The target was nuclear receptor 2C2-associated protein, and the binder was a 119-residue nanobody. Its site consisted mostly of loops, mixing aromatic, polar and charged side chains. All structures and outcomes here were computed predictions, untested by experiment.

Target sequence: MSLIELHEPIIKVSSTYQRDVKNFGKQFMTDNDDETCWNSDQGSPQSILINFEENEVCPKTLICMFQGGFAGKECEIKGFINDTWETITEFYPEDSNNLQSFPLNMTEVCSKFKIIFKSSTDFYGRIIIYKLDLQE

Starting nanobody: QVQLVESGGGLVQAGGSLRLSCTASGRTDGIAQYAWFRQAPGKEREFLATVPVLHGGTYYMDSVKGRFTISRDKGKNTVYLQMDSLKPEDTAVYYCTALVSGVTSELYWGQGTQVTVSS

A model of the two together, with the target as the first chain:
């Protein structure tokens, strides 16, 4: 069950290519359209903040569809637990256009998550994502 | 399994223009982006510009932004580097590259083409 569809959390990204949110913005990660995507700007790391506000959740799976050539390489997801950002899981995506699933090592609930792409398969650290989800 | 052949290098006066071409052959269906690099004598290879094959935008290093333009002709599997307002500092061997995506990404290089900018 998609926690993003269920709760419609606030999503923020570290950057958007040329600040062109209309064509490359964060909304394209959750619009269920396989032809639209978020494009970060240059540089590493890139990140996504997911804020469920008053809803505390315990996701079991991170779902991500990158564009091949612009996938995260060394990645982690953190949860805001007990007033600090704690690492839930480190993950290492394949450099492909396929929908990928990453099991999460989460045993508590929290309402804020940060996904960090420490590096990218792109020479300049860009990340391109067509789909992003957290599922229980 | 991807081969890249550059052309269009040569001698040009400062302030002049030159257009490099790079044609890809072989298993080209997995190419995710093309890029241009250069290597000046005694220096490390320097990334210049990149263009994605699918969605996404072009990107340029500050040293060439506004002077160089990367583009593609997808019908011919060809990528170009239009170089304007050339300076002696642009003298280098220019390399075309292709990044092939997959379980593990691979980077393919062309043989390089010499560009010499006289003052």
């Amino acid at each position: 069950m998609s926690l993003i569809e269920l709760h419609e959390p606030i999503i923020k990204v570290s950057s958007t290519y040329q600040r062109d949110v209309k064509n490359f913005g964060k909304q394209f990660m959750t619009d269920n359209d396989d032809e639209t995507c978020w494009n970060s700007d240059q540089g590493s790391p890139q990140s996504i903040l997911i804020n469920f506000e008053e809803n505390e959740v315990c996701p079991k799976t991170l779902i991500c569809m990158f564009q091949g050539g612009f996938a995260g390489k060394e990645c982690e997801i953190k949860g805001f637990i007990n007033d600090t950002w704690e690492t839930i899981t480190e993950f290492y995506p394949e450099d492909s256009n396929n929908l990928q699933s990453f099991p999460l090592n989460m045993t508590e609930v929290c309402s804020k998550f940060k996904i960090i792409f420490k590096s990218s398969t792109d020479f300049y650290g860009r990340i391109i994502i067509y789909k992003l989800d957290l599922q229980e | 399994q991807v081969q890249l052949v550059e052309s269009g290098g040569g001698l040009v006066q400062a302030g002049g223009s030159l257009r490099l071409s790079c044609t890809a052959s072989g298993r080209t269906d997995g190419i995710a982006q093309y890029a241009w690099f250069r290597q000046a004598p005694g220096k490390e290879r320097e990334f210049l510009a990149t263009v994605p094959v699918l969605h996404g935008g072009t990107y340029y290093m500050d040293s060439v932004k506004g002077r160089f333009t990367i583009s593609r002709d997808k019908g011919k599997n060809t990528v170009y580097l239009q170089m304007d307002s050339l300076k002696p500092e642009d003298t280098a061997v220019y390399y075309c590259t292709a990044l092939v995506s997959g379980v593990t990404s691979e980077l393919y290089w062309g043989q390089g083409t010499q560009v010499t900018v006289s003052s």

Numbering runs sequentially along each chain rather than following an antibody scheme. Of the nanobody's binding loops, CDR1 met the target around F70, CDR2 reached Y17, Q42, Q67 and R126, and CDR3 lay near G68 and D95. Framework residues covered the target's F123 and Y124.

## Design 1: L54T

L54T was predicted to diminish affinity sharply relative to the starting nanobody. In CDR2, L54 had only grazed the target's Q67 and N97, yet with the smaller, more polar threonine, no reliable binding pose emerged. Those light contacts did not explain so large a loss.

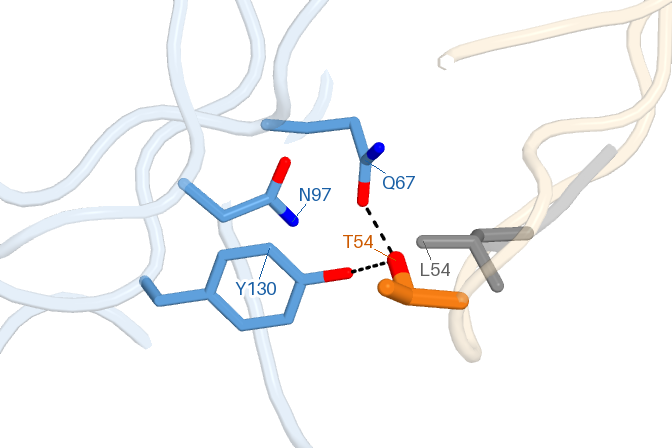
L54T beside target Q67, N97 and Y130, with the old side chain gray, the new one orange and target residues blue. Dashes in these pictures mark polar contacts in a single prediction; the text counts only contacts that most of the models share.

## Design 2: L99I

The L99I variant was predicted to associate less readily than the current lead, still the starting nanobody. Leucine in CDR3 had rested against target G69, whereas isoleucine, which branches closer to the backbone, made no lasting contact. Binder S105 also traded packing against target D95 for a hydrogen bond.

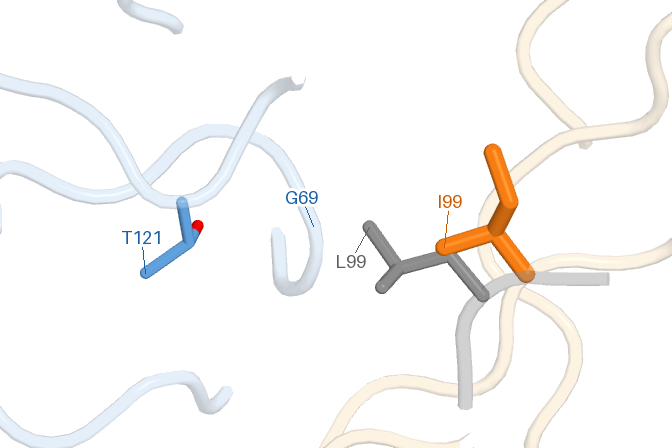
L99I with target G69 and T121.

## Design 3: S105T

With S105T, predicted binding improved, and this design became the current lead. Serine in CDR3 had leaned against target D95; threonine hydrogen-bonded to it. The added methyl may have oriented the hydroxyl toward the carboxylate. Binder L99 lost its contact with target G69, suggesting that this contact was dispensable and did not alone explain the L99I result.

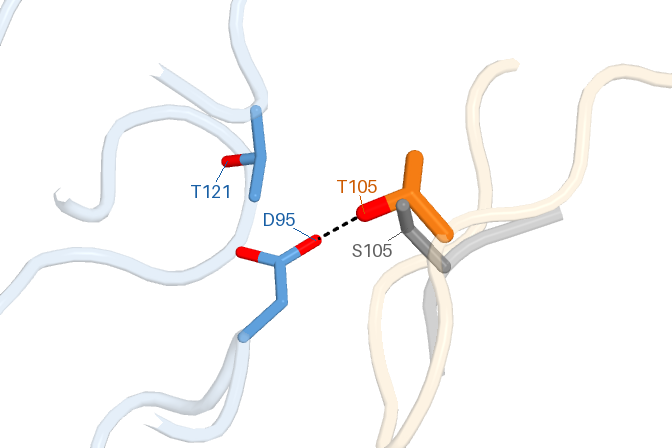
S105T with target D95 and T121.

## Design 4: L54R

When the current lead underwent L54R, the complex was predicted to form far less readily. A long, positive side chain replaced the leucine bordering target Q67 and N97, and no dependable pose remained. As with threonine, losing leucine's nonpolar shape may have mattered.

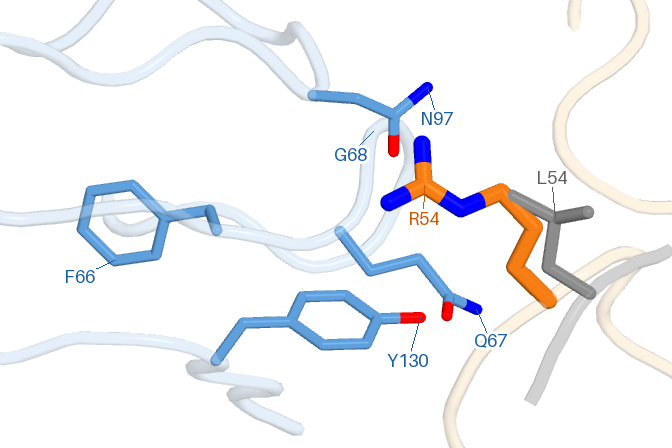
L54R laid onto the earlier design's pose, with target F66, Q67, G68, N97 and Y130.

## Design 5: L54D

Carrying L54D, the modelled complex appeared much less stable than the current lead's. Aspartate put a short, negative side chain near target Q67 and N97, and the nanobody found no settled position. Since both charges fared badly, the sign of the charge was probably not the issue.

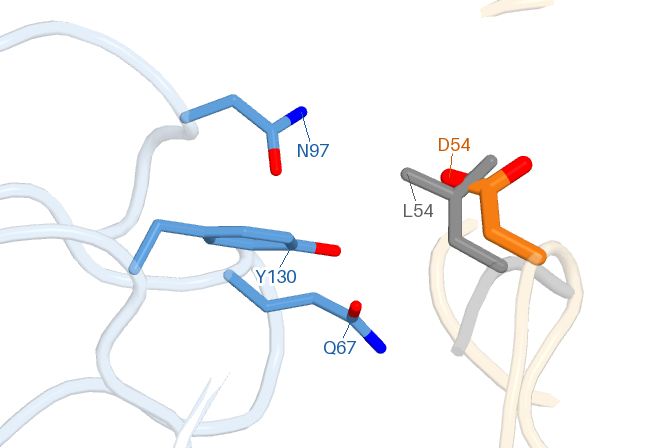
L54D laid onto the earlier design's pose, with target Q67, N97 and Y130.

## Design 6: G57D

The G57D variant seemed, in the prediction, to bind far less strongly than the current lead. The backbone of this CDR2 glycine had hydrogen-bonded to target R126. Aspartate might have attracted that arginine, but yielded no convincing pose. The loop may have needed glycine's small size or unusual backbone freedom.

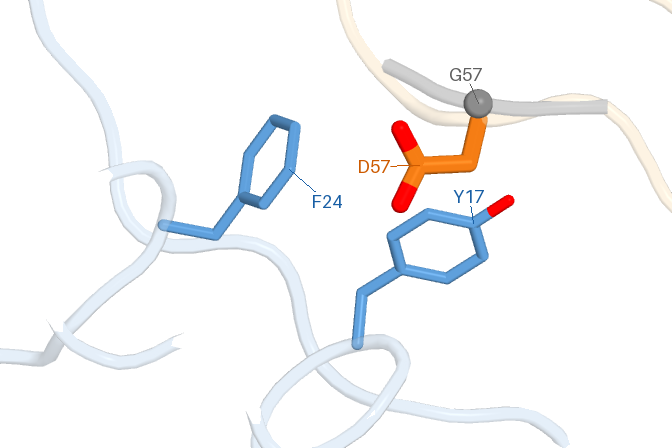
G57D laid onto the earlier design's pose, with target Y17 and F24.

## Design 7: L54P

L54P was predicted to diminish affinity greatly, leaving no trustworthy pose. Proline is nonpolar, but its compact ring constrains the backbone and lacks leucine's reach toward target Q67 and N97. Together, the replacements here suggested that leucine's particular shape supported the interface or the CDR2 loop itself.

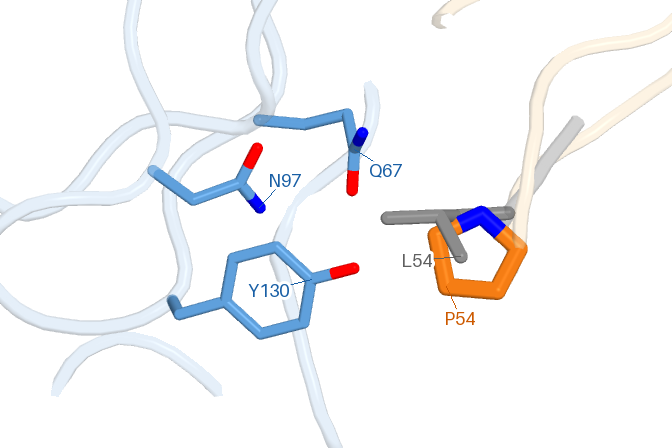
L54P with target Q67, N97 and Y130.

## Design 8: T58P

The T58P variant was predicted to associate more readily and became the current lead, retaining S105T. Like threonine, proline at this CDR2 position hydrogen-bonded through its backbone to target Y17, while binder Q33 and A35 gained packing against target F123. Proline keeps a carbonyl able to accept such a bond, and its ring may have held the loop in a suitable shape.

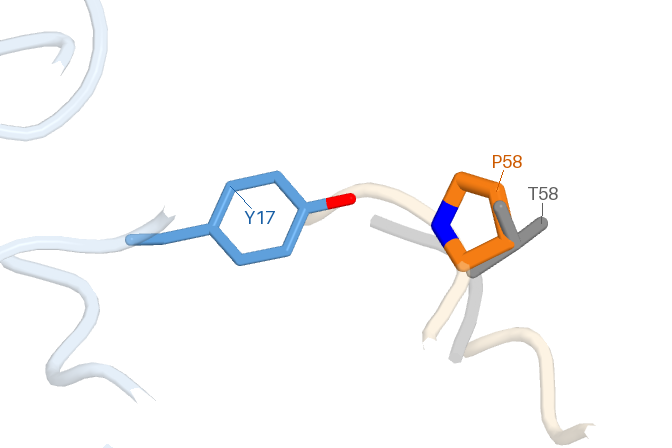
T58P with target Y17.

## Design 9: P52D

With P52D, predicted binding deteriorated severely relative to the current lead. The CDR2 proline had lain against target F70, and aspartate produced no credible pose. A carboxylate is a poor partner for a phenyl ring, and the loop may also have missed proline's rigidity.

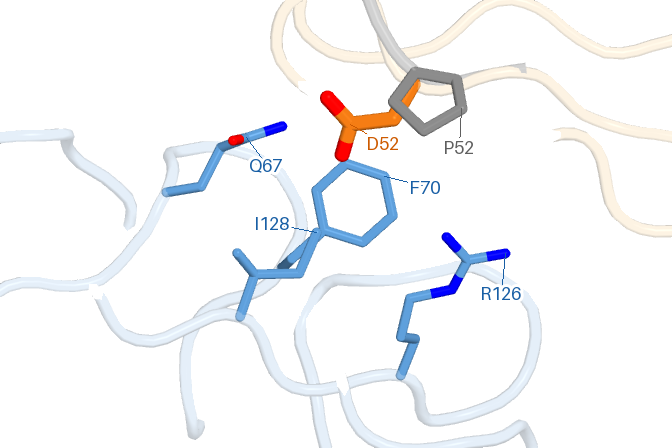
P52D laid onto the earlier design's pose, with target Q67, F70, R126 and I128.

## Design 10: Q33N

When the binder underwent Q33N, the complex was expected to form far less readily. In CDR1, Q33 had hydrogen-bonded to target D122 and the G69 backbone while nestling against F70 and F123. Asparagine gave no reliable pose; it offered the same amide but, one carbon shorter, probably could not span those partners.

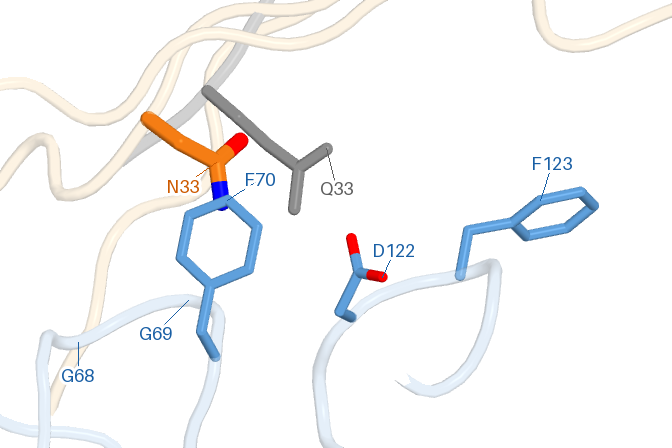
Q33N with target G68, G69, F70, D122 and F123.

## Design 11: Q33R

Carrying Q33R, the modelled complex appeared far less stable than the current lead's. Arginine could in principle have paired with target D122, but glutamine's contacts gave way to an uncertain pose. With shorter and longer replacements both faring poorly, this position seemed to require a close fit.

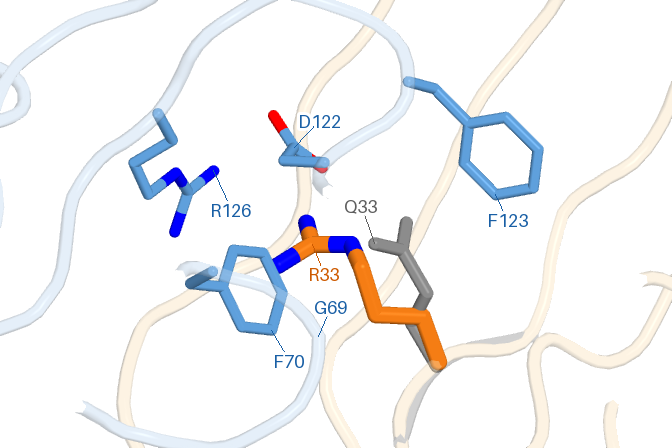
Q33R laid onto the earlier design's pose, with target G69, F70, D122, F123 and R126.

## Design 12: S101L

The S101L variant was computed to bind much less strongly than the current lead. This small CDR3 serine had tucked against target G68 and D95, whereas leucine left the nanobody without a dependable placement. The space was probably too tight or too polar for a bulky hydrocarbon.

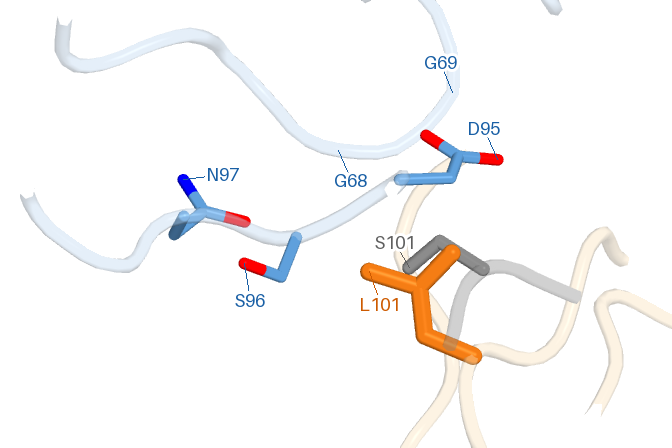
S101L with target G68, G69, D95, S96 and N97.

## Design 13: T50E

T50E was predicted to enhance affinity, and it joined T58P and S105T in the current lead. Threonine in CDR2 had only brushed target F123; the longer glutamate formed a salt bridge with target R126. That attraction apparently outweighed the like charge of nearby target D122. The gain also came despite binder Q33 losing its bond to target G69, and binder Q33 and A35 losing their packing against F123.

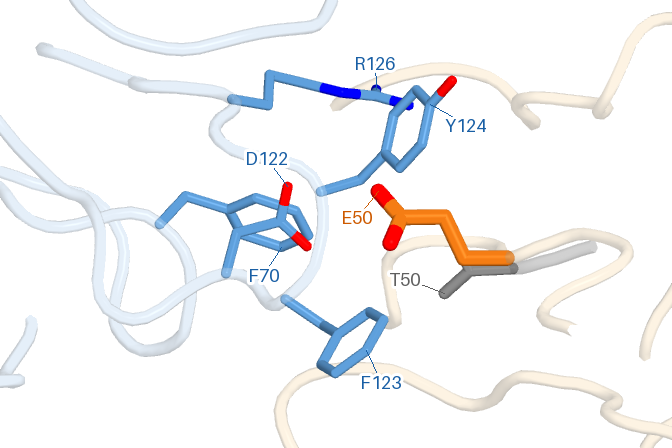
T50E with target F70, D122, F123, Y124 and R126.

## Design 14: A32H

The A32H variant was predicted to associate far less readily than the current lead. Alanine in CDR1 had skimmed target G68, G69 and F70. Histidine pressed against G68 and hydrogen-bonded to its backbone, while binder S101 gained bonds to target D95 and the G69 backbone. These additions did not explain the decline, though the larger ring may have strained the fit.

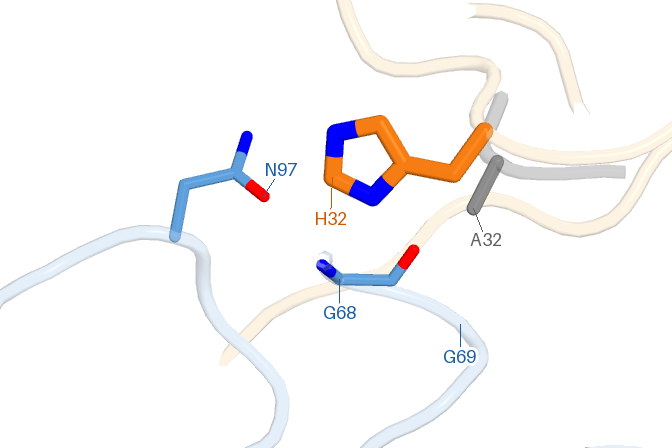
A32H with target G68, G69 and N97.

## Design 15: Y59N

With Y59N, predicted binding deteriorated steeply. The CDR2 tyrosine had hydrogen-bonded to target Q42 and packed against Q42 and Y124; asparagine kept no steady contact. Binder E50 also lost its salt bridge to target R126, and binder H55 its packing against target Y130. Tyrosine's long aromatic side chain may therefore have anchored the whole loop.

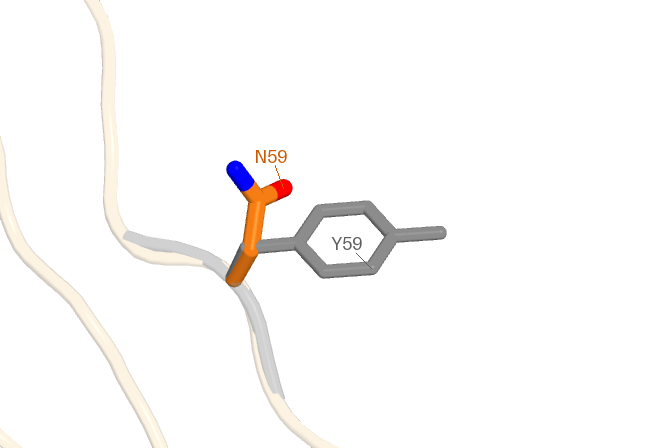
Y59N with the old binder laid onto the new pose and no target residue close enough to draw.

## Design 16: T105K

When the current lead underwent T105K, the complex was predicted to form much less readily. Threonine had hydrogen-bonded to target D95. Despite its opposite charge, lysine did not pair with that aspartate, instead lying against target T121 and bonding to its backbone. Binder S101 also lost its packing against D95. A short hydroxyl side chain seemed better placed to hold CDR3 there.

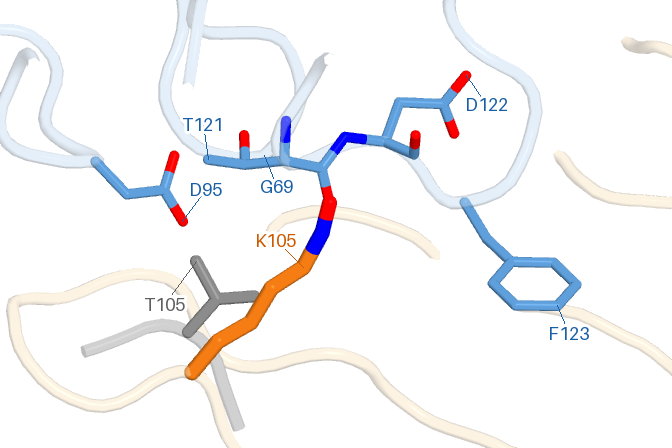
T105K with target G69, D95, T121, D122 and F123.

## Design 17: Q33R

Carrying Q33R, now alongside T50E, the modelled complex appeared far less stable than the current lead's. Glutamine had still packed against target F70 and hydrogen-bonded to D122, and arginine again gave no convincing pose. The added glutamate did not rescue it, consistent with a poor fit for arginine.

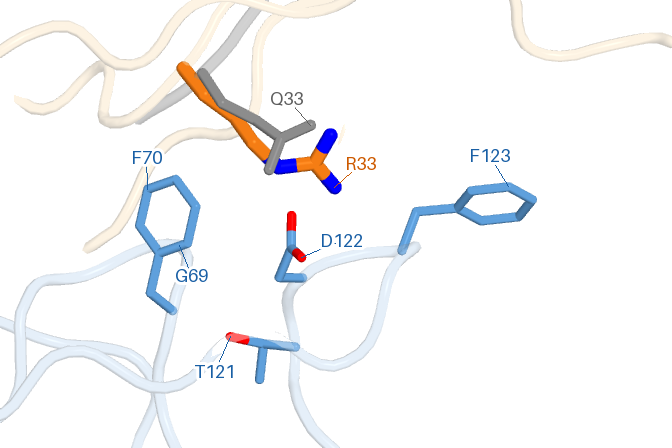
Q33R with target G69, F70, T121, D122 and F123.

## What the target favored

The best design carried T50E+T58P+S105T. It was predicted to bind far better than the starting nanobody, with a confidently modelled interface.

Final nanobody: QVQLVESGGGLVQAGGSLRLSCTASGRTDGIAQYAWFRQAPGKEREFLAEVPVLHGGPYYMDSVKGRFTISRDKGKNTVYLQMDSLKPEDTAVYYCTALVSGVTTELYWGQGTQVTVSS

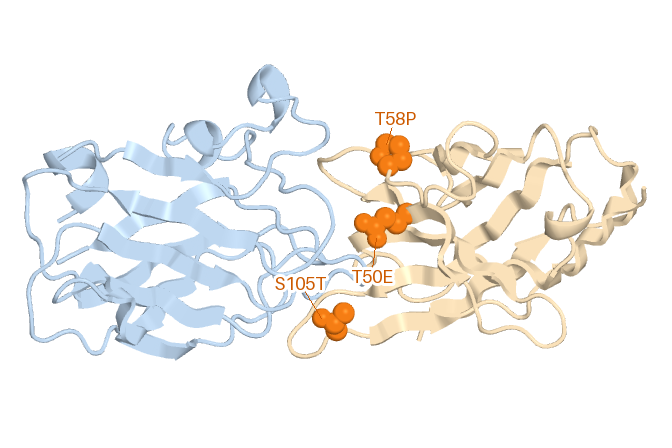
The whole final complex, with the target pale blue, the binder pale orange and side chains differing from the start as orange spheres.

The predictions favored an acidic E50 facing target R126, a rigid P58 whose backbone bonded to target Y17, and a short, hydroxyl-bearing T105 at target D95. They also favored keeping the binder's Q33 amide at target D122, nonpolar P52 against target F70, L54 beside target Q67, and aromatic Y59 across target Q42 and Y124. Binder F37, F47, H55 and G102 contributed contacts too, but were never varied.

The predictions favored small residues at binder positions 32, 57 and 101, and leucine over isoleucine at 99. They argued against shortening or lengthening Q33, replacing L54, trimming Y59, or putting aspartate at 52 or lysine at 105. Overall, this target appeared to want close-fitting loops, with charge added only where it could reach a partner without disturbing that fit.